Changing a nanobody against a LysR substrate-binding domain

The target is a LysR substrate-binding domain-containing protein from Pseudomonadota.

Target sequence: MSVILHKLERTVLKTRAQQEKQAVSIICTQAVAHHWLFPRIVKFNQKYPDIMVRVISNNGINELSCNESDFGILYGNGNWPSLDHAPLFPEIVYPICKYNFEIKKPQTLKNIAALPLIQLDSRKWDCIDWRDWFWHFNIDYITPQNALTFNEVTLSFNAAIEGLGVCLGWDFMVKSALEKKLIERFGQFEFNTKKFDYLVHTKNKPLSKTAIIFREWLLNSI

Starting nanobody, numbered sequentially along the chain: QGQLVESGGGLVQPGGSLRLSCADAGDTFDRRSMAWYRQAPGKERELVARIKSSGLELYADFVKGRFTISRDNAKSTLYLQMNSLKPEDTAMYYCAREEYTDHGRIILYWGQGTRVTVSA

The two are predicted to dock like this:
């Protein structure tokens, strides 16, 4: 468990009995919570120490899941009849590797496809894999028989940080690591799916004063 | 074979439109990628469009802007709206249910196909 996650867990337990009236809840996937939301919650808690943020992680979230929390973060195109929405970040996917990775960056997609790319086993979440990514560029990629494979995006990301190879990175997830020079982009190609993650809440459900503070803070931090 | 039944094909003039449907009687329709493929006479089947369980739509370069893939999970039905049809679009169109394995993505089921003919 990361130091940030451990700190958040302890803060929630400590304040639960005393400050439950000043709480806001948000549901999202594990990857969004870990890579995007938690760093922002740490900063929010520093500015608003009396407001407790309850994070609910659910990788199978949908429009109906968001009715039981103040907010949700949903991936899509904003077309949810029962929800109001505001865009948070776009889905942009590109190859990443360790900073100062020793393999010379190739100029062509064909040369990228020939590398020992770290694969993502997307059986549970049907996320973009290398076949989808290359097909966007009209390249029919064949998954190697004995490729290094992980079943979670976070594991693949950590493997790239450790220099095990080149994997797909989602911009929202990798942005901080790029800025800190833990990783770098491998090549200049990217796939912008034109989809976003959105902050959502149930239409016509009044937001508490606490929820409004959180929403405005979160939207200003993007 | 299998649980996929296509409909909506037919003869159409260039510039016309067709909407293909694919009824999937299987369970877990909403948890899988679905795709449309086509096969012209004497050619291999080629991927036309894929829709992932997330709703993400992917298109072959040759049909971008003219075709729209969609799914109705309540009806377990996959659609392909085909606009601005060209003679080159003449083919048998198949829906497919995809599955992920240790060896990558495979086609779990094919439909029987529906014929689209575009001619003056």
């Amino acid at each position: 468990m990361s130091v940030i996650l451990h700190k958040l867990e302890r803060t929630v337990l400590k304040t639960r009995a005393q400050q439950e009236k000043q709480a806001v809840s948000i549901i999202c996937t594990q990857a969004v919570a870990h890579h995007w939301l938690f760093p922002r919650i740490v900063k929010f808690n520093q500015k608003y120490p009396d407001i407790m943020v309850r994070v609910i992680s659910n990788n199978g979230i949908n429009e109906l899941s968001c009715n039981e929390s103040d907010f949700g973060i949903l991936y899509g195109n904003g077309n949810w009849p029962s929800l109001d929405h505001a865009p948070l970040f776009p889905e942009i996917v590109y190859p990443i590797c360790k900073y100062n990775f020793e393999i010379k960056k190739p100029q062509t997609l064909k040369n990228i496809a020939a590398l020992p790319l770290i694969q993502l086993d997307s059986r549970k979440w049907d996320c973009i894999d290398w076949r989808d990514w290359f097909w966007h560029f009209n390249i029919d990629y064949i998954t190697p028989q004995n490729a290094l494979t992980f079943n979670e995006v976070t594991l693949s990301f950590n493997a790239a940080i450790e220099g095990l190879g080149v994997c797909l990175g989602w911009d929202f997830m990798v942005k901080s690591a790029l800025e800190k020079k833990l990783i770098e982009r491998f090549g200049q190609f990217e796939f912008n799916t034109k989809k976003f993650d959105y902050l959502v809440h149930t239409k016509n459900k009044p937001l508490s004063k606490t929820a409004i503070i959180f929403r405005e803070w979160l939207l200003n931090s993007i | 074979q299998g649980q996929l039944v296509e409909s909506g094909g037919g003869l159409v003039q260039p510039g016309g439109s067709l909407r293909l449907s694919c009824a999937d009687a299987g369970d877990t329709f909403d948890r899988r990628s679905m795709a449309w493929y086509r096969q012209a006479p004497g050619k291999e089947r080629e991927l036309v469009a894929r829709i992932k369980s997330s709703g993400l739509e992917l298109y072959a370069d040759f049909v971008k802007g003219r075709f729209t893939i969609s799914r109705d999970n309540a009806k377990s039905t996959l659609y392909l709206q085909m606009n601005s049809l060209k003679p080159e679009d003449t083919a048998m169109y198949y829906c497919a249910r995809e599955e992920y394995t240790d060896h990558g993505r495979i086609i779990l089921y094919w439909g029987q196909g529906t014929r689209v003919t575009v001619s003056a």

Every structure and binding outcome here comes from computational prediction, not from measurement.

1. What does K52N+Y100S do? The starting nanobody has no reliable modelled position on the target, so the partners of its Lys52 (CDR2) and Tyr100 (CDR3) are unknown. Prediction: Binding is predicted to be weaker. This candidate cannot be placed either, so contacts offer no explanation.

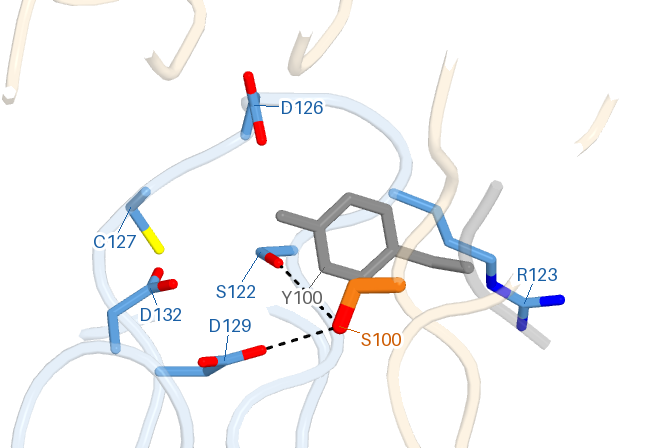
Y100S, with the old side chain gray and the new one orange, among target residues in blue, including Ser122, Arg123 and Asp126. The close-ups each come from a single predicted structure, whose polar contacts are dashed; some don't hold up in repeat predictions, and the text doesn't count them.

2. What about S53A+G55Y, at CDR2 positions whose partners are also unknown? Prediction: The pair is predicted to impair binding. Placement stays uncertain, leaving the cause open, and the starting design remains the current lead.

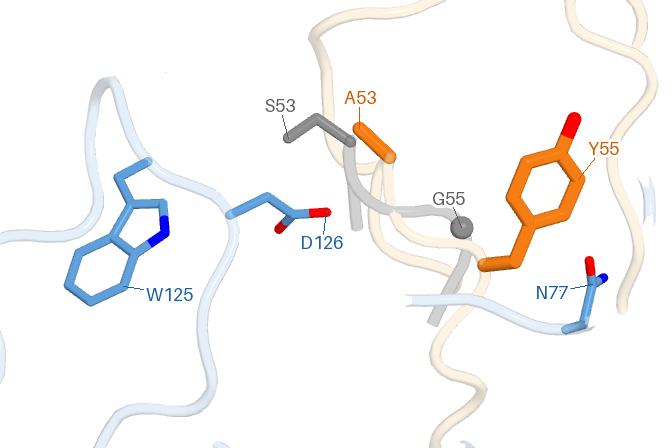
S53A+G55Y beside target Asn77, Trp125 and Asp126.

3. How does S53A+R105Q fare? It removes a hydroxyl from CDR2 and a positive charge from CDR3, neither with known contacts. Prediction: Predicted binding is far stronger, making this the current lead. The nanobody now docks in a defined way: Ala53 rests against target Asp126 and hydrogen-bonds to it through the backbone, while Gln105 grazes target Gln145. Neither change can be credited alone.

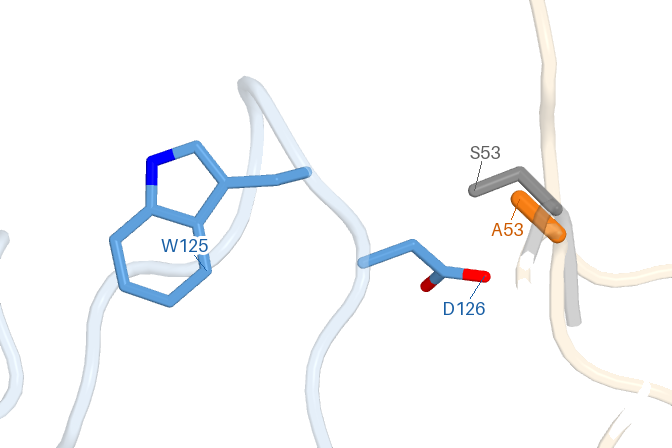
S53A with target Trp125 and Asp126.

4. What follows from S33G+Y59I+H103D? Ser33 (CDR1) hydrogen-bonds to target Asp126 through side chain and backbone, while Tyr59 (CDR2) and His103 (CDR3) skim target Trp135 and Arg123, respectively. Prediction: The set is predicted to diminish binding sharply. Gly33 hardly reaches target Asp126, and the other changed positions stay marginal. Losing the serine's hydrogen bonds is a plausible cause, as is binder Glu98 now lying near that same negative aspartate.

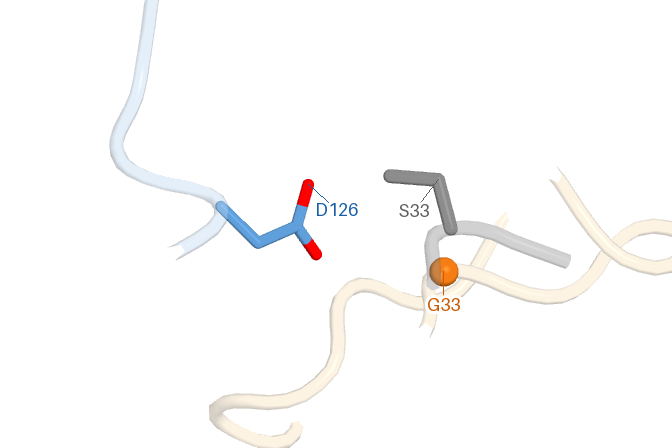
S33G next to target Asp126.

5. How does G55D+D102K compare? The backbone of Gly55 (CDR2) hydrogen-bonds to target Lys195, and Asp102 (CDR3) lightly touches target Arg123. Prediction: Predicted binding is much weaker, with no dependable docking. Lys102 may repel the target arginine, or CDR2 may need glycine's flexibility.

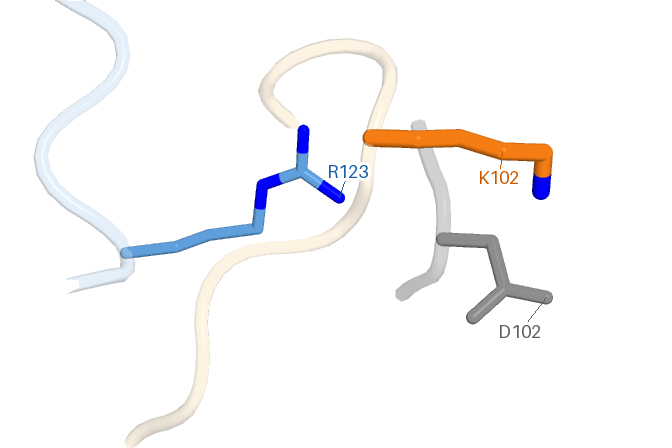
D102K near target Arg123, overlaid on the earlier design's pose.

6. What is the effect of R32F+S54N? Arg32 (CDR1) brushes target Arg123 and Asp126, and Ser54 (CDR2) lies against target Tyr75. Prediction: These changes are predicted to impair binding severely. The nanobody loses its defined placement, so contacts cannot show which is responsible.

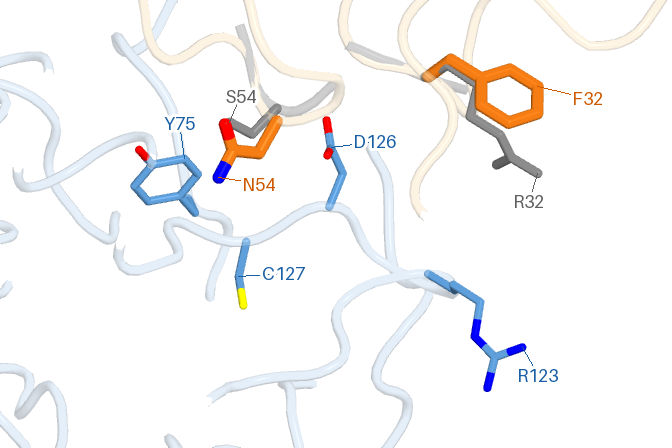
R32F+S54N overlaid on the earlier design's pose, with target Tyr75, Arg123 and Asp126.

7. What happens with R50L+G55Q+T101W? Arg50 (CDR2) forms a salt bridge with target Asp132, though close to target Arg131. Gly55 bonds to target Lys195, and Thr101 (CDR3) grazes target Arg123. Prediction: Predicted binding is far weaker. Trp101 packs against target Asp121 and Arg123, but the salt bridge and the bond to Lys195 disappear, as do binder Ser33's bonds to target Asp126. The added packing and new CDR2 hydrogen bonds apparently cannot make up for these losses.

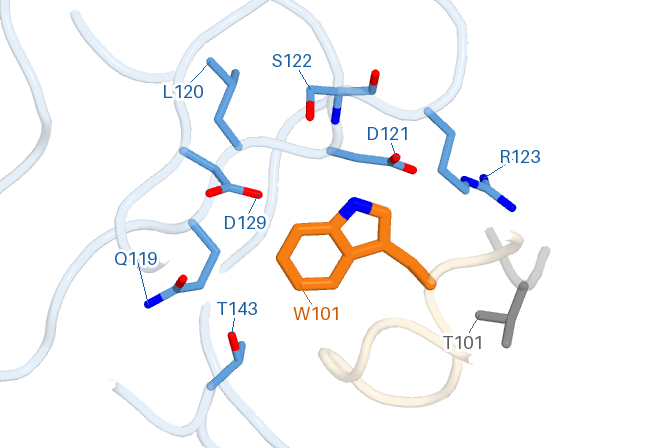
T101W among target Asp121, Ser122 and Arg123, with the earlier binder overlaid on the new pose.

8. Where does S54N+G104L leave the design? Ser54 contacts target Tyr75, while Gly104 (CDR3) only just meets target Asp121 and Arg123. Prediction: The pair is predicted to improve binding and joins the current lead. Asn54 stays against target Tyr75, and Leu104 packs against target Asp121, Arg123 and Thr149, plausibly filling space that glycine leaves empty. Since Asn54 is accommodated here, Phe32 looks the likelier problem in candidate 6.

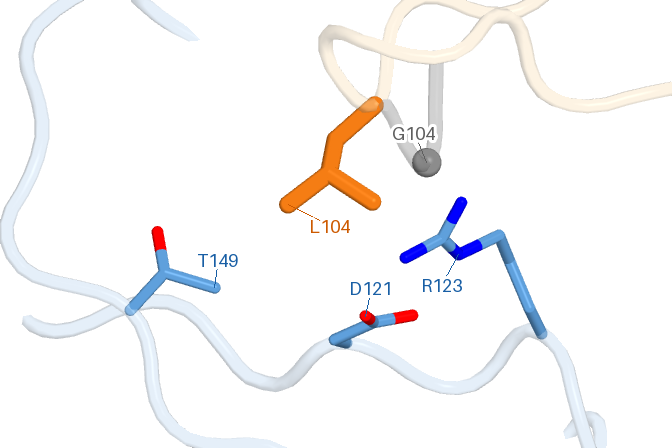
G104L with target Asp121, Arg123 and Thr149.

9. What does L56D+L58I do in CDR2? Leu56 sits against target Ile128, Thr193 and Lys195, and Leu58 against target Asp132, Trp135 and Phe191. Prediction: The changes are predicted to diminish binding greatly, and no reliable complex emerges. A charged aspartate probably suits this partly hydrophobic surface poorly, and isoleucine's different branching may also disturb the fit.

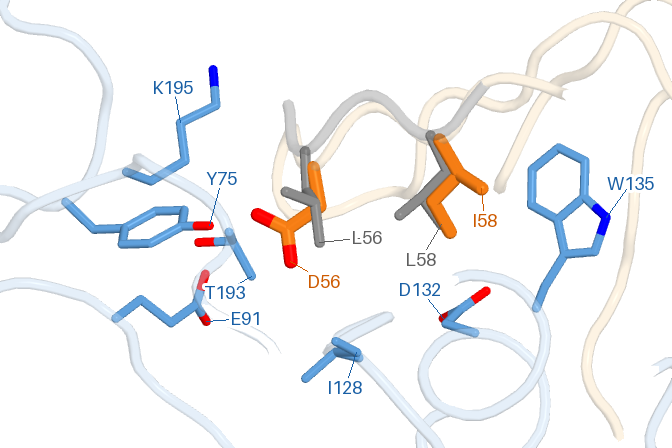
L56D+L58I overlaid on the earlier design's pose, with target Ile128, Trp135, Thr193 and Lys195.

10. How does R32H+I106L fare? Arg32 has glancing contact with target Arg123 and Asp126, and Ile106 (CDR3) leans on target Arg131. Prediction: Predicted binding is essentially unchanged, and the current lead stays. His32 skims target Asp126, and Leu106 keeps the packing against target Arg131, suggesting that either aliphatic shape serves.

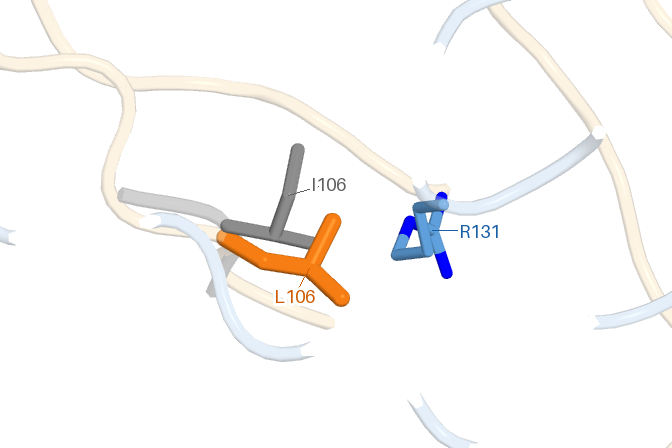
I106L beside target Arg131.

11. What about R32H+Y100R+H103N? Arg32 is peripheral, Tyr100 hydrogen-bonds to target Ser122 and lies against target Arg123, and His103 has no consistent partner. Prediction: Together they are predicted to boost binding, and all three enter the current lead. Arg100 keeps the packing and forms salt bridges with target Asp126 and Asp129, despite nearby target Arg131. His32 and Asn103 make only light contacts. Elsewhere, binder Glu57 pairs with target Lys195, while binder Leu56 and Leu104 lose some packing. Better charge pairing is a likely reason for the gain, although no change is tested alone.

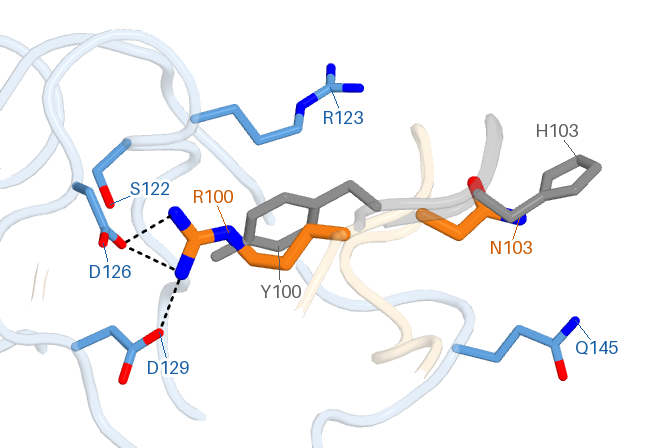
Y100R+H103N with target Ser122, Arg123, Asp126, Asp129 and Gln145.

12. What comes of K52Y+G55Y? Lys52 packs against target Asp126 and Asp132 and forms salt bridges with them, while Gly55 now only brushes target Lys195. Prediction: Predicted binding is much weaker, and the docking becomes uncertain. Tyrosine cannot supply lysine's positive charge, which may explain the loss, though bulk at position 55 could contribute.

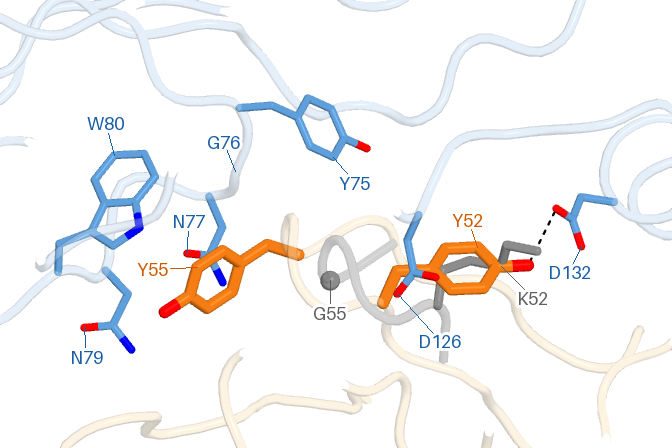
K52Y+G55Y with target Tyr75, Trp80, Asp126 and Asp132.

13. How does G55S+L58F compare? Gly55 lies at the edge of target Lys195, and Leu58 nestles against target Asp132, Trp135 and Phe191. Prediction: This pair is predicted to impair binding heavily. Phe58 keeps the same partners, and the Ser55 backbone bonds to target Lys195. However, binder Glu57 loses its salt bridge and binder Ser33 its backbone hydrogen bond. Larger side chains may shift the interface, but the contacts do not clearly explain so large a drop.

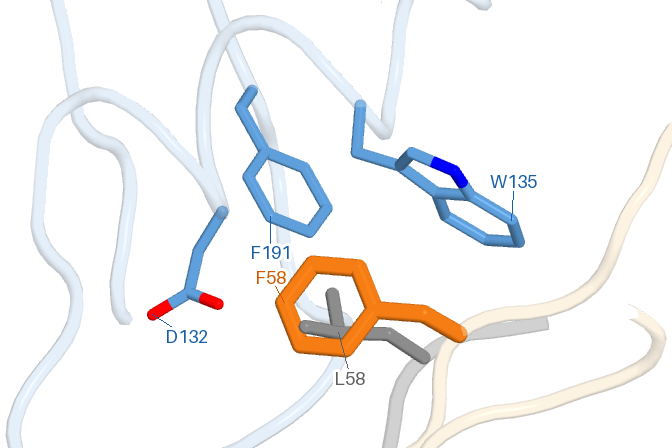
L58F with target Asp132, Trp135 and Phe191.

14. What does A53R+N54L do? Ala53 touches target Asp126 and bonds to it through the backbone, and Asn54 rests on target Tyr75. Prediction: The changes are predicted to diminish binding. Arg53 hydrogen-bonds to the backbone of target Arg123, while Leu54 packs against target Trp125 and Asp126 and takes over the backbone bond. Binder Lys52 loses its salt bridge to target Asp126, which may outweigh these gains.

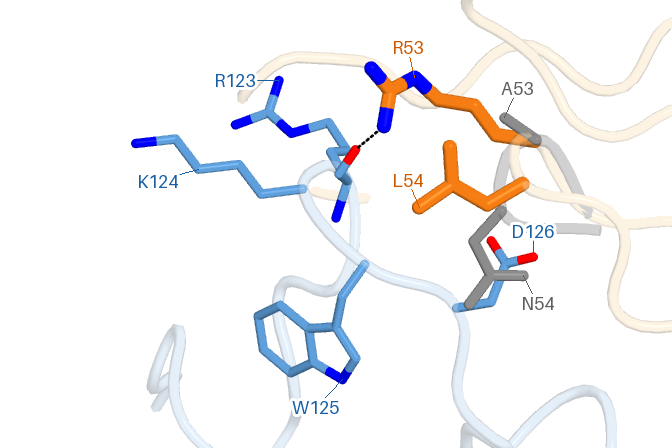
A53R+N54L near target Arg123, Trp125 and Asp126, with the earlier binder overlaid on the new pose.

The best design is candidate 11, carrying R32H+S53A+S54N+Y100R+H103N+G104L+R105Q. Its predicted binding is far stronger than that of the starting nanobody.

Final sequence: QGQLVESGGGLVQPGGSLRLSCADAGDTFDRHSMAWYRQAPGKERELVARIKANGLELYADFVKGRFTISRDNAKSTLYLQMNSLKPEDTAMYYCAREERTDNLQIILYWGQGTRVTVSA

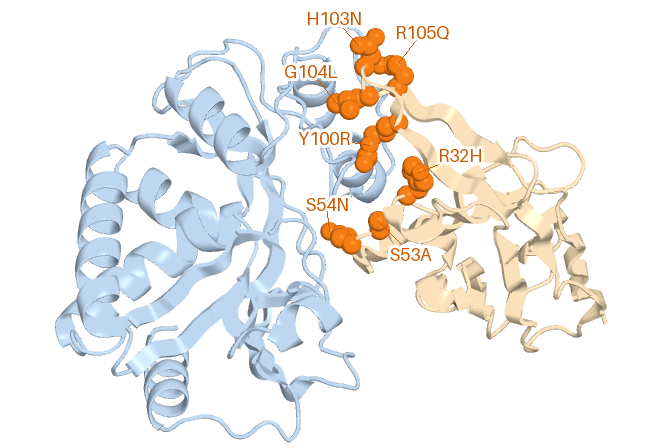
The final complex, with the target pale blue, the binder pale orange and side chains that differ from the start as orange spheres.

The predictions favor a binder that meets the target's acidic Asp126, Asp129 and Asp132 with positive side chains, here Arg50, Lys52 and Arg100, supported by hydrogen bonds from Ser33 and the backbone of a small Ala53. Around this center, the binder's acidic Glu57, Glu98 and Asp102 pair with target Lys195, Arg131 and Arg123, respectively.

They also favor aliphatic packing: binder Leu56 on target Ile128, Leu58 and framework Leu47 on target Trp135, Leu104 on target Asp121, and isoleucine or leucine at 106 on target Arg131. They argue against removing the binder's central charges or Ser33's hydroxyl, putting a charge at 56, reshaping Leu58 or replacing Gly55. Each of these cautions is an inference from changes made in combination.